Nanobody mutations against a Chryseobacterium immunity protein

The starting design is a 114-residue nanobody (VHH) that the model cannot place with confidence on its target, an Immunity MXAN-0049 protein domain-containing protein from Chryseobacterium. All structures and binding outcomes here are computed estimates, and none has been measured.

Target: MTYLIENNINMIKFFEITYSVDEKISGCESQINNFFEKSNLTKQVIDLYQDNMKNTFIDDQIINLHNFSMDKKSKLTDILSSDYLKLDGFFISKKLREIIEKTIVYKFKILDTTLYKKGEKIVNYFFFNVINTDNIDYKKSSFRVDASLVNWRDGGREIEINNEEELFSKAWEVIMDDPTMKILPKKAILKEYVDIIKFANSSSIYCSEHLKKKIEEEKLTGVVFEETDIEFYLDQ

Starting design: QVQLVETGGGLVQPGGSLRLSCTASGFFFPIRAMTWYRQAPGKQRELVAVIMSDGDKTNYTDSVRGRFTISRDNTKNMVYLQMNSLKPEDTAVYYCNVNGRKSWGQGTQVTVSS

Computed backbone of the complex, before any changes:
Amino acid sequence: MTYLIENNINMIKFFEITYSVDEKISGCESQINNFFEKSNLTKQVIDLYQDNMKNTFIDDQIINLHNFSMDKKSKLTDILSSDYLKLDGFFISKKLREIIEKTIVYKFKILDTTLYKKGEKIVNYFFFNVINTDNIDYKKSSFRVDASLVNWRDGGREIEINNEEELFSKAWEVIMDDPTMKILPKKAILKEYVDIIKFANSSSIYCSEHLKKKIEEEKLTGVVFEETDIEFYLDQ
Amino acid sequence: QVQLVETGGGLVQPGGSLRLSCTASGFFFPIRAMTWYRQAPGKQRELVAVIMSDGDKTNYTDSVRGRFTISRDNTKNMVYLQMNSLKPEDTAVYYCNVNGRKSWGQGTQVTVSS
Repeated sequence: MTYLIENNINMIKFFEITYSVDEKISGCESQINNFFEKSNLTKQVIDLYQDNMKNTFIDDQIINLHNFSMDKKSKLTDILSSDYLKLDGFFISKKLREIIEKTIVYKFKILDTTLYKKGEKIVNYFFFNVINTDNIDYKKSSFRVDASLVNWRDGGREIEINNEEELFSKAWEVIMDDPTMKILPKKAILKEYVDIIKFANSSSIYCSEHLKKKIEEEKLTGVVFEETDIEFYLDQ
Repeated sequence: QVQLVETGGGLVQPGGSLRLSCTASGFFFPIRAMTWYRQAPGKQRELVAVIMSDGDKTNYTDSVRGRFTISRDNTKNMVYLQMNSLKPEDTAVYYCNVNGRKSWGQGTQVTVSS
């Protein structure tokens, strides 16, 4: 008699990690909601965005994420909401930074930042930038297209993706139908263990159950974990 | 919060040209992909063109490729649609949008008729 079902020996439990949208916790819809002074900041944000898109870092440039404004109603949480900016990463507290620095993250940057609330400087916050990764075994993984992030867990059409170059070229085809569509793994086969991962063509960040538990032990605020339909496995 | 205002529509003869403009506010425009859609009477809204944040990567639906050009000015938070060689089939209300937004502005009417 064959065992029914899941042998979870190689399965790794991951959650989407994000900021809180509960205004009782955050104080407002978007805690980071503008530039404080715009002169060089526009260029720095654009350079960071382009660096994320290329999965590269140009050594002779220094990216400084200074002079962001917080909403006057905002509360100081360990992840700050920043929907205004839509960058690949989070504004995080020093406390969360210290937890993340003790974890296994494939490629990331921690950038200094300066925040202002009602004209007063807010210290000990950083931008945690997660760079695209090649830690996924494309040939062993499977992928889906979703017309909406809300519908992701209900299953979009499956699409064959054999490597990163094919992912980008097919993402262009998908964007032609609707710019809100994206390609994400259905089953993500990882080449090596990590506690934090991001996939190409998506700003969503996923953390291991191990990291989730460490964060929960520290009683941080404004950190939300959501179930995901993506199944994660470690390649043996 | 997010506002997208379309202008530049009008009545034009077949073979003519129009330039549509869209003014954006309420989000950090220079890192956002922008789109033009259109909706003809009795039809579903359809994608016309897309432009990525850096302005170099564009795509078009097949029926307008080679006739329409999408462009953007990240310093003015504007996106444009240059429409050449217009055909009666191009008659529609044209809308710009930013990725993920469910609501629509008033749009701008383009009418191509003799």

Numbering runs sequentially along each chain, without an antibody scheme. Residues are the nanobody's unless marked as the target's. Each variant is built on and compared with the template, the best design so far.

1. F28N+N59S changes Phe28 in CDR1 and Asn59 in CDR2, neither of which has reliable contacts yet. From what the model says, the pair likely diminishes binding. The variant's placement is also uncertain, so contacts cannot explain the loss.

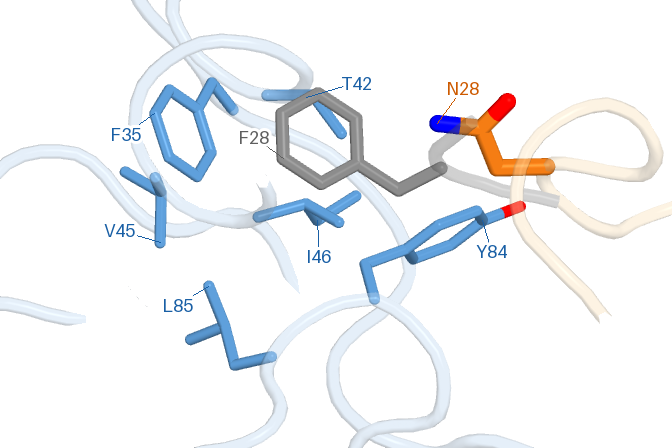
F28N among target Phe35, Val45, Tyr84 and Leu85, with the old side chain gray, the new one orange and target residues blue. Dashes in these pictures mark polar contacts in a single prediction; the discussion ignores those that don't recur across predictions.

2. F28M replaces the same aromatic ring with a flexible hydrophobic chain. According to the prediction, it makes the binder worse at holding the target. There is still no trustworthy pose, but this single change suggests that hydrophobicity alone is not enough here.

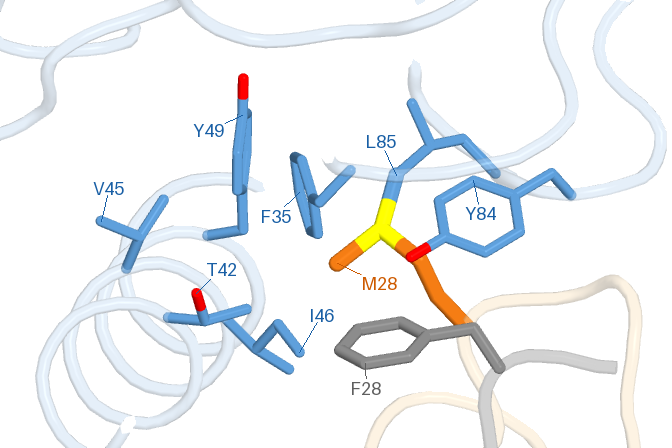
F28M with target Phe35, Val45, Tyr84 and Leu85.

3. I31L+R32W+M52S+N99Q alters all three CDRs of the still unplaced starting design. This variant is predicted to be a better binder and becomes the template. It settles into a defined pose: Leu31 lies against target Tyr49, Gln50, Met53 and Lys86, while Trp32 meets target Lys86, Ser52 target Trp172, and Gln99 target Pro179. Trading arginine for a ring beside a lysine may relieve charge repulsion, though the four mutations share the credit.

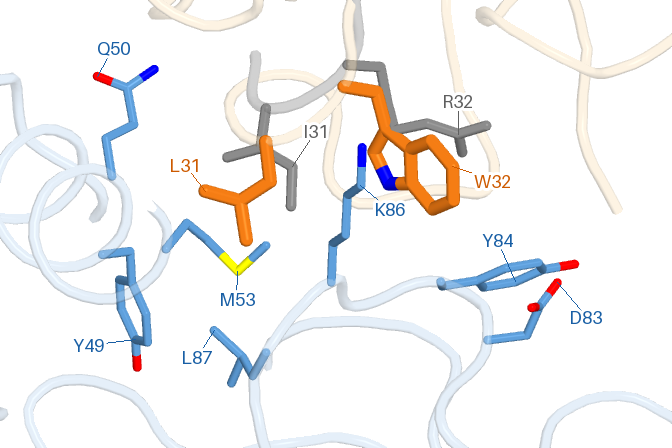
I31L and R32W near target Tyr49, Gln50, Met53 and Lys86.

4. S53P+R101K replaces CDR2's Ser53, whose backbone hydrogen-bonds to target Gln50, and CDR3's Arg101, which forms a salt bridge with target Asp83. The pair strengthens the predicted interaction and is carried forward. Pro53 rests on target Trp172, while Lys57 leaves that ring and Lys101 only grazes target Asp83. Proline stacks well on aromatic rings and stiffens loops, which may outweigh the lost polar contacts.

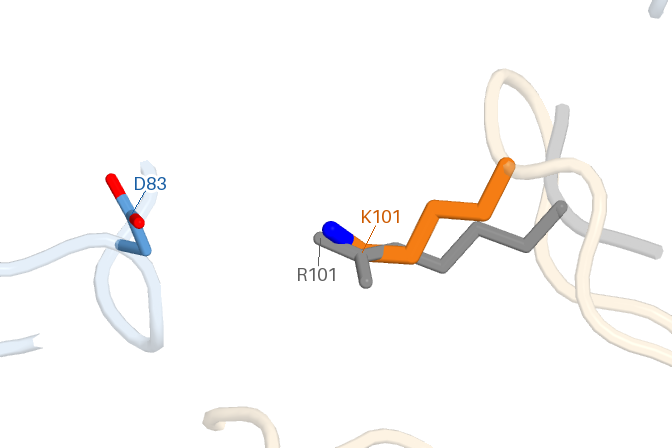
R101K beside target Asp83.

5. G26A+S52M enlarges Gly26, which brushes target Tyr84 from CDR1, and Ser52, which sits against target Trp172. From what the model says, this likely diminishes binding sharply. Both new residues keep those contacts, but Pro53 comes off target Trp172. Methionine may crowd its neighbor away from the ring.

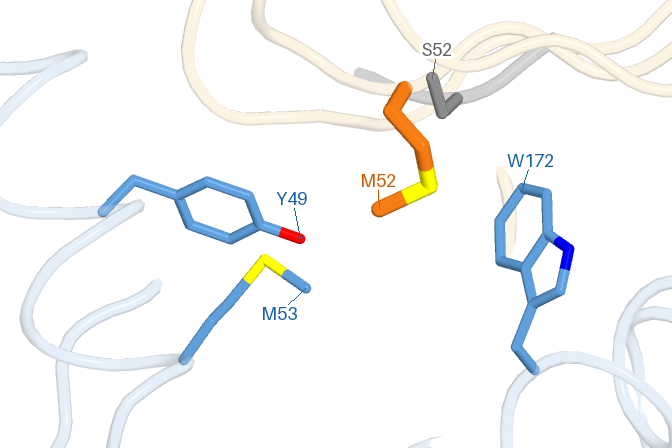
S52M with target Tyr49, Met53 and Trp172.

6. F28M+V50I changes Phe28, now nestled among target Phe35, Thr42, Val45, Tyr84 and Leu85, with a backbone-to-backbone hydrogen bond to that tyrosine. It also changes CDR2's Val50, which touches target Met176. The prediction has the binder holding the target less well. Ile50 adds target Ile175, and Phe27 and Trp32 gain target Tyr84. Met28 reaches target Leu41 but loses target Thr42 and Tyr84, hydrogen bond included. As in variant 2, methionine seems a poor substitute for the rigid ring.

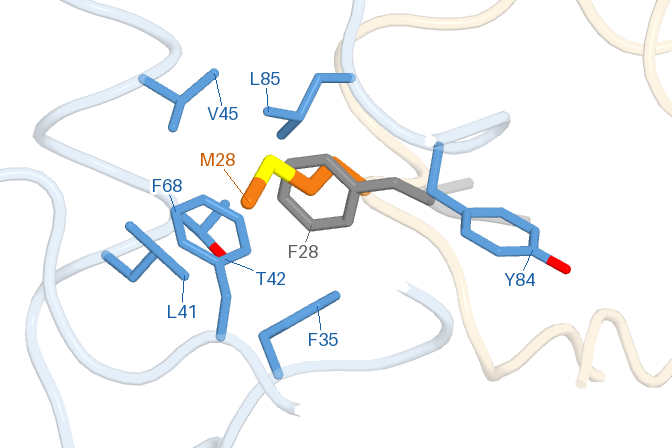
F28M among target Phe35, Leu41, Val45, Tyr84 and Leu85.

7. G26V+F27L+P53A+T58W replaces Gly26 and Phe27, both at the edge of target Tyr84, Pro53 on target Trp172, and Thr58, which skims target Met176. The variant is expected to bind far worse than the template. It can no longer be placed reliably, so the cause stays open.

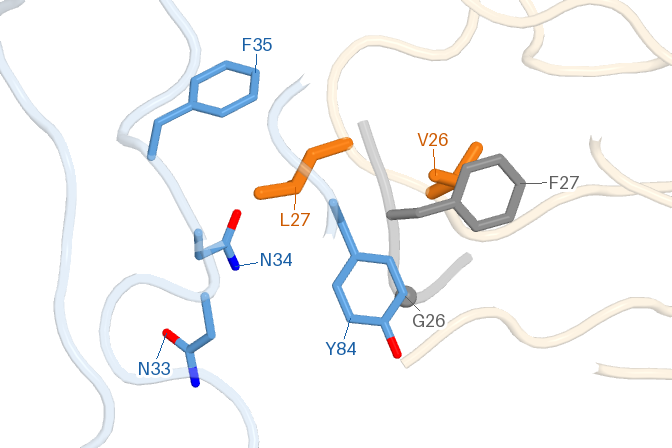
F27L and G26V near target Asn33, Phe35 and Tyr84.

8. G26Y+F28N+W32E+T35M rewrites CDR1: Gly26 near target Tyr84, Phe28 in its hydrophobic pocket, Trp32 on target Lys86 and Thr35 on target Pro179. The set greatly weakens the modelled interaction. No dependable pose remains. Replacing two interface rings with polar side chains plausibly costs more than glutamate could gain near a lysine.

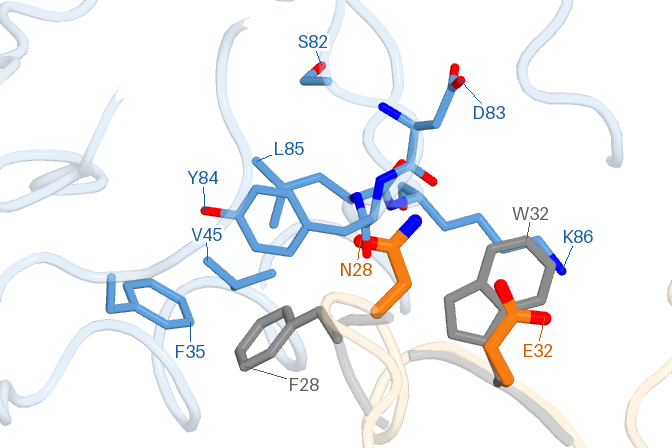
F28N and W32E, overlaid on the template's pose, with target Phe35, Tyr84, Leu85 and Lys86.

9. W32H+K57R shrinks the ring on target Lys86 and swaps Lys57, a CDR2 residue just within reach of target Met176. From what the model says, binding likely drops steeply. His32 still touches target Lys86, and Arg57 lies against target Trp172 and Met176, so the contacts do not explain the drop. Histidine may be too small and polar to cover the lysine's aliphatic stem.

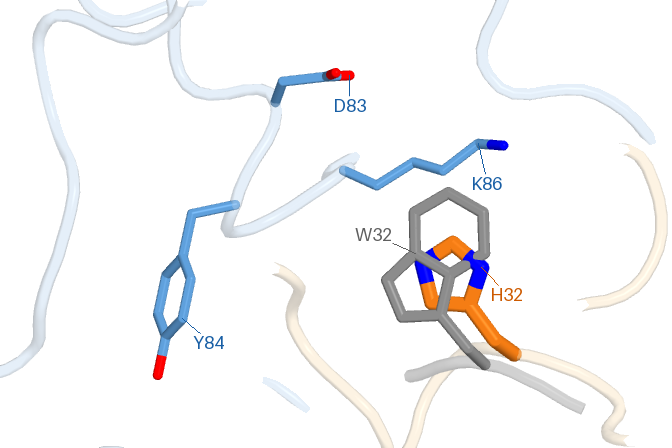
W32H with target Asp83, Tyr84 and Lys86.

10. V50N+S52I+T58Q+G100R changes Val50 and Thr58, both by target Met176, Ser52 on target Trp172, and CDR3's Gly100, which has no lasting contact. According to the prediction, the binder becomes much worse at holding the target. Arg100 hydrogen-bonds to target Ser203 and Ile52 stays on target Trp172, but Asn50 makes only glancing contact and Gln58 none that persists. Pro53 loses target Trp172, and framework Leu47 loses target Pro179. One new hydrogen bond apparently cannot repay the lost hydrophobic packing.

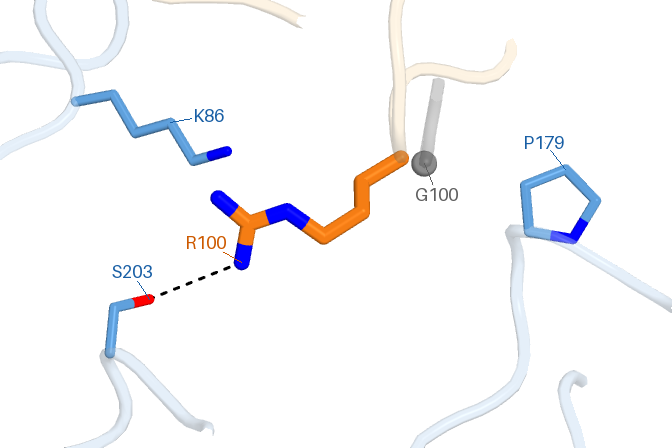
G100R with target Lys86, Pro179 and Ser203.

11. G26R+S52G+P53R+K57M replaces Ser52 and Pro53 on target Trp172, along with Gly26 and Lys57, which lightly touch target Tyr84 and Met176 respectively. This variant is computed to be a far worse binder. Its position becomes uncertain, perhaps because exchanging a serine and proline for glycine and arginine loosens CDR2.

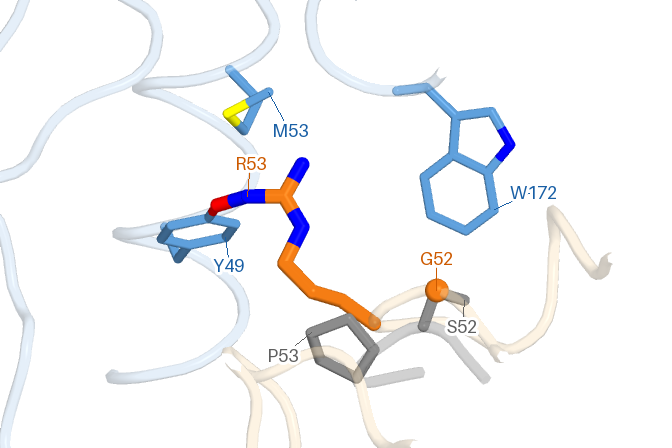
P53R and S52G near target Tyr49, Met53 and Trp172.

12. F27L+P30A+W32Y+P53A changes Phe27 by target Tyr84, CDR1's Pro30 on target Ile46, Trp32 on target Lys86 and Pro53 on target Trp172. Together they weaken the predicted interaction. Leu27 and Tyr32 keep the old contacts, and Leu31 picks up target Met53. Both alanines give up the prolines' packing and make backbone hydrogen bonds to target Gln50, probably a poor trade for nonpolar contact and loop rigidity.

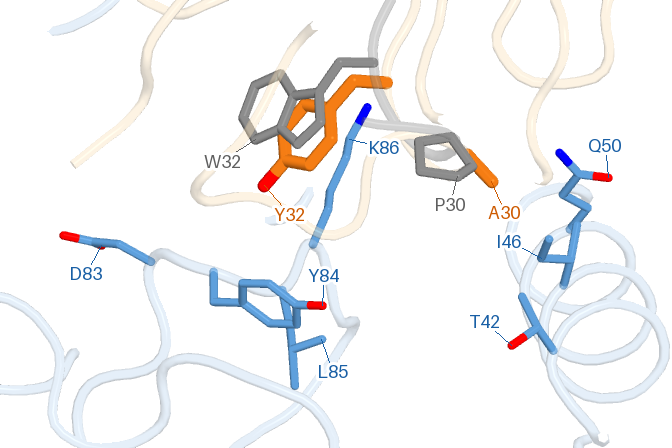
W32Y and P30A with target Ile46, Gln50 and Lys86.

13. A33V enlarges CDR1's Ala33, which makes no consistent contact with the target. From what the model says, it likely enhances binding, and the variant becomes the template. Val33 reaches target Trp172. With no other mutation involved, the gain belongs to valine, whose extra methyl groups probably fill a gap beside the ring.

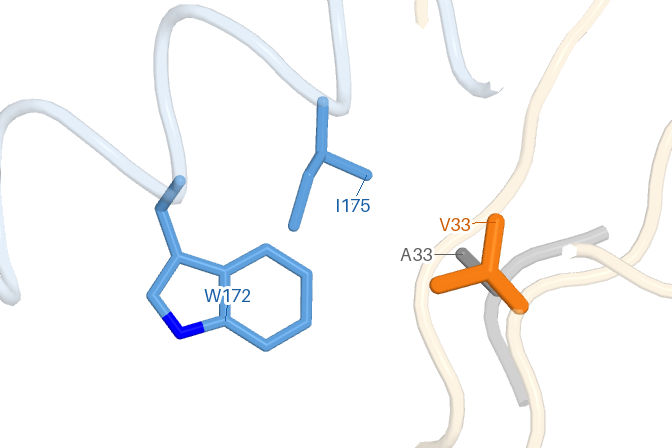
A33V beside target Trp172 and Ile175.

14. F28P+P53E replaces Phe28, packed on target Phe35, Tyr84 and Leu85, and Pro53 on target Trp172. The prediction makes the binder far worse at holding the target. The pose shifts: Pro28 contacts target Phe36, Val45 and Leu85 but loses the backbone hydrogen bond to target Tyr84, and Glu53 forms a salt bridge with target Lys86. Lys57 leaves target Met176, and Lys101 loses a hydrogen bond to the backbone of target Asp83. The salt bridge and other new contacts seem unable to replace the original anchors.

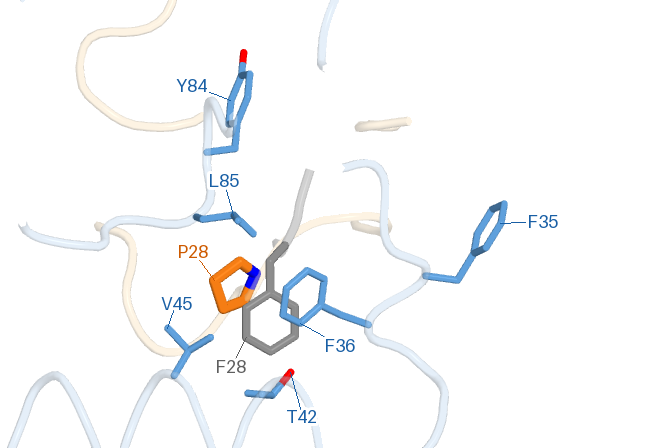
F28P among target Phe35, Phe36, Val45, Tyr84 and Leu85.

15. G26S+P30I+S52T+S103D changes Gly26 near target Tyr84, Pro30 on target Thr42 and Ile46, Ser52 on target Trp172, and CDR3's Ser103, which has no stable partner. The variant is predicted to bind much worse than the template. In a shifted pose, Ser26 hydrogen-bonds to the backbone of target Asn33, Phe27 and Ile30 reach target Leu41, and Thr52 adds target Met176. However, Phe28 and Lys101 lose their hydrogen bonds, and Asp103 lies near target Glu29. Both the lost bonds and the like-charge repulsion may contribute.

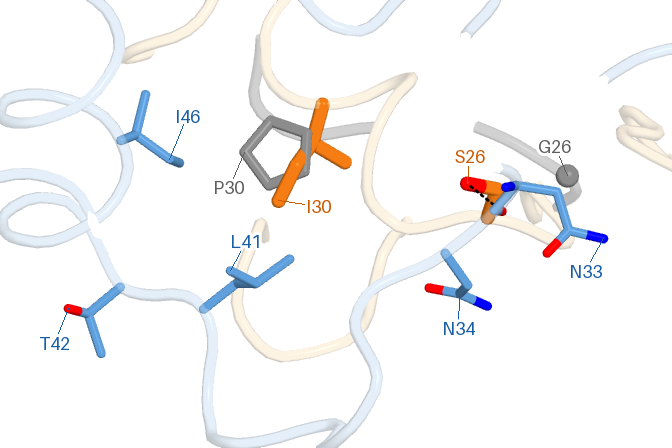
P30I and G26S with target Asn33, Leu41, Thr42 and Ile46.

16. F27L+W32F trims Phe27, on the fringe of target Tyr84, and Trp32, on target Lys86. The pair strengthens the modelled interaction and is kept. Leu27 stays peripheral, while Phe32 spreads across target Tyr84, Leu85 and Lys86, and Leu31 gains target Leu85. A compact, wholly nonpolar ring may seat CDR1 more closely, though neither mutation is tested alone.

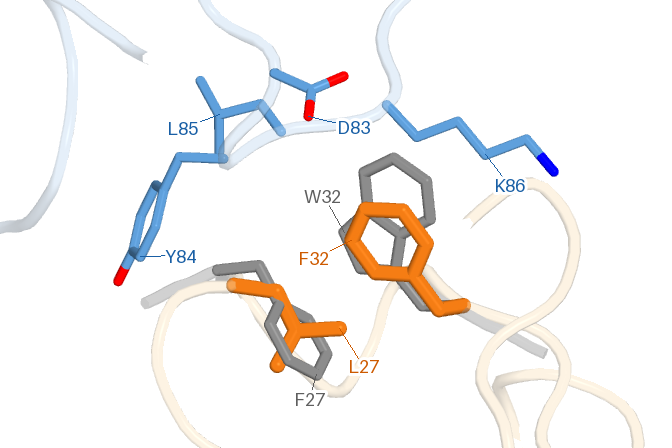
W32F and F27L with target Tyr84, Leu85 and Lys86.

Variant 16 is the best overall, with a confidently modelled interface and far better predicted binding than the start. It carries F27L+I31L+R32F+A33V+M52S+S53P+N99Q+R101K.

Final design: QVQLVETGGGLVQPGGSLRLSCTASGLFFPLFVMTWYRQAPGKQRELVAVISPDGDKTNYTDSVRGRFTISRDNTKNMVYLQMNSLKPEDTAVYYCNVQGKKSWGQGTQVTVSS

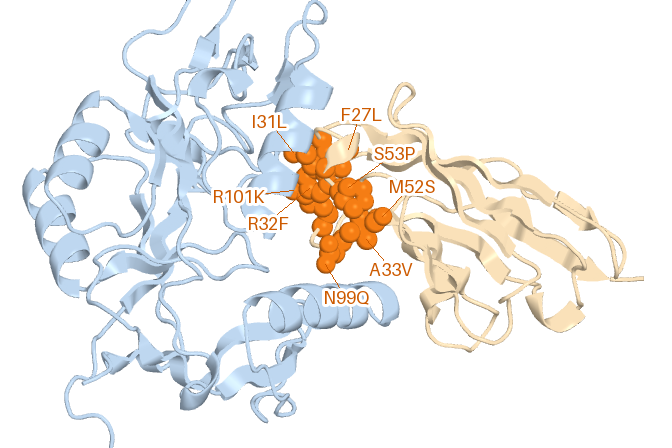
The final complex, with the target pale blue, the nanobody pale orange and side chains that differ from the start as orange spheres.

The predictions favor a binder that covers two largely hydrophobic patches. On the first, formed by target Phe35, Val45, Ile46, Tyr49 and Tyr84 to Lys86, they favor nonpolar rings at Phe28 and Phe32, supported by Pro30 and Leu31, with Phe28's backbone bonded to target Tyr84. On the second, target Trp172, Ile175, Met176 and Pro179, they favor compact side chains at Val33, Thr35, Val50, Ser52 and Pro53, alongside Leu47 and Lys57. Polar residues complete the interface: Asn59 hydrogen-bonds to the backbone of target Met176, Gln99 to target Lys86 and the backbone of target Pro179, and Lys101 forms a salt bridge with target Asp83.

The predictions disfavor replacing Phe28, Gly26 or either proline, enlarging Ser52, putting polar groups at position 32 or 50, and placing an acid near target Glu29. Apart from F28M, these warnings rest on combined mutations and are less certain individually.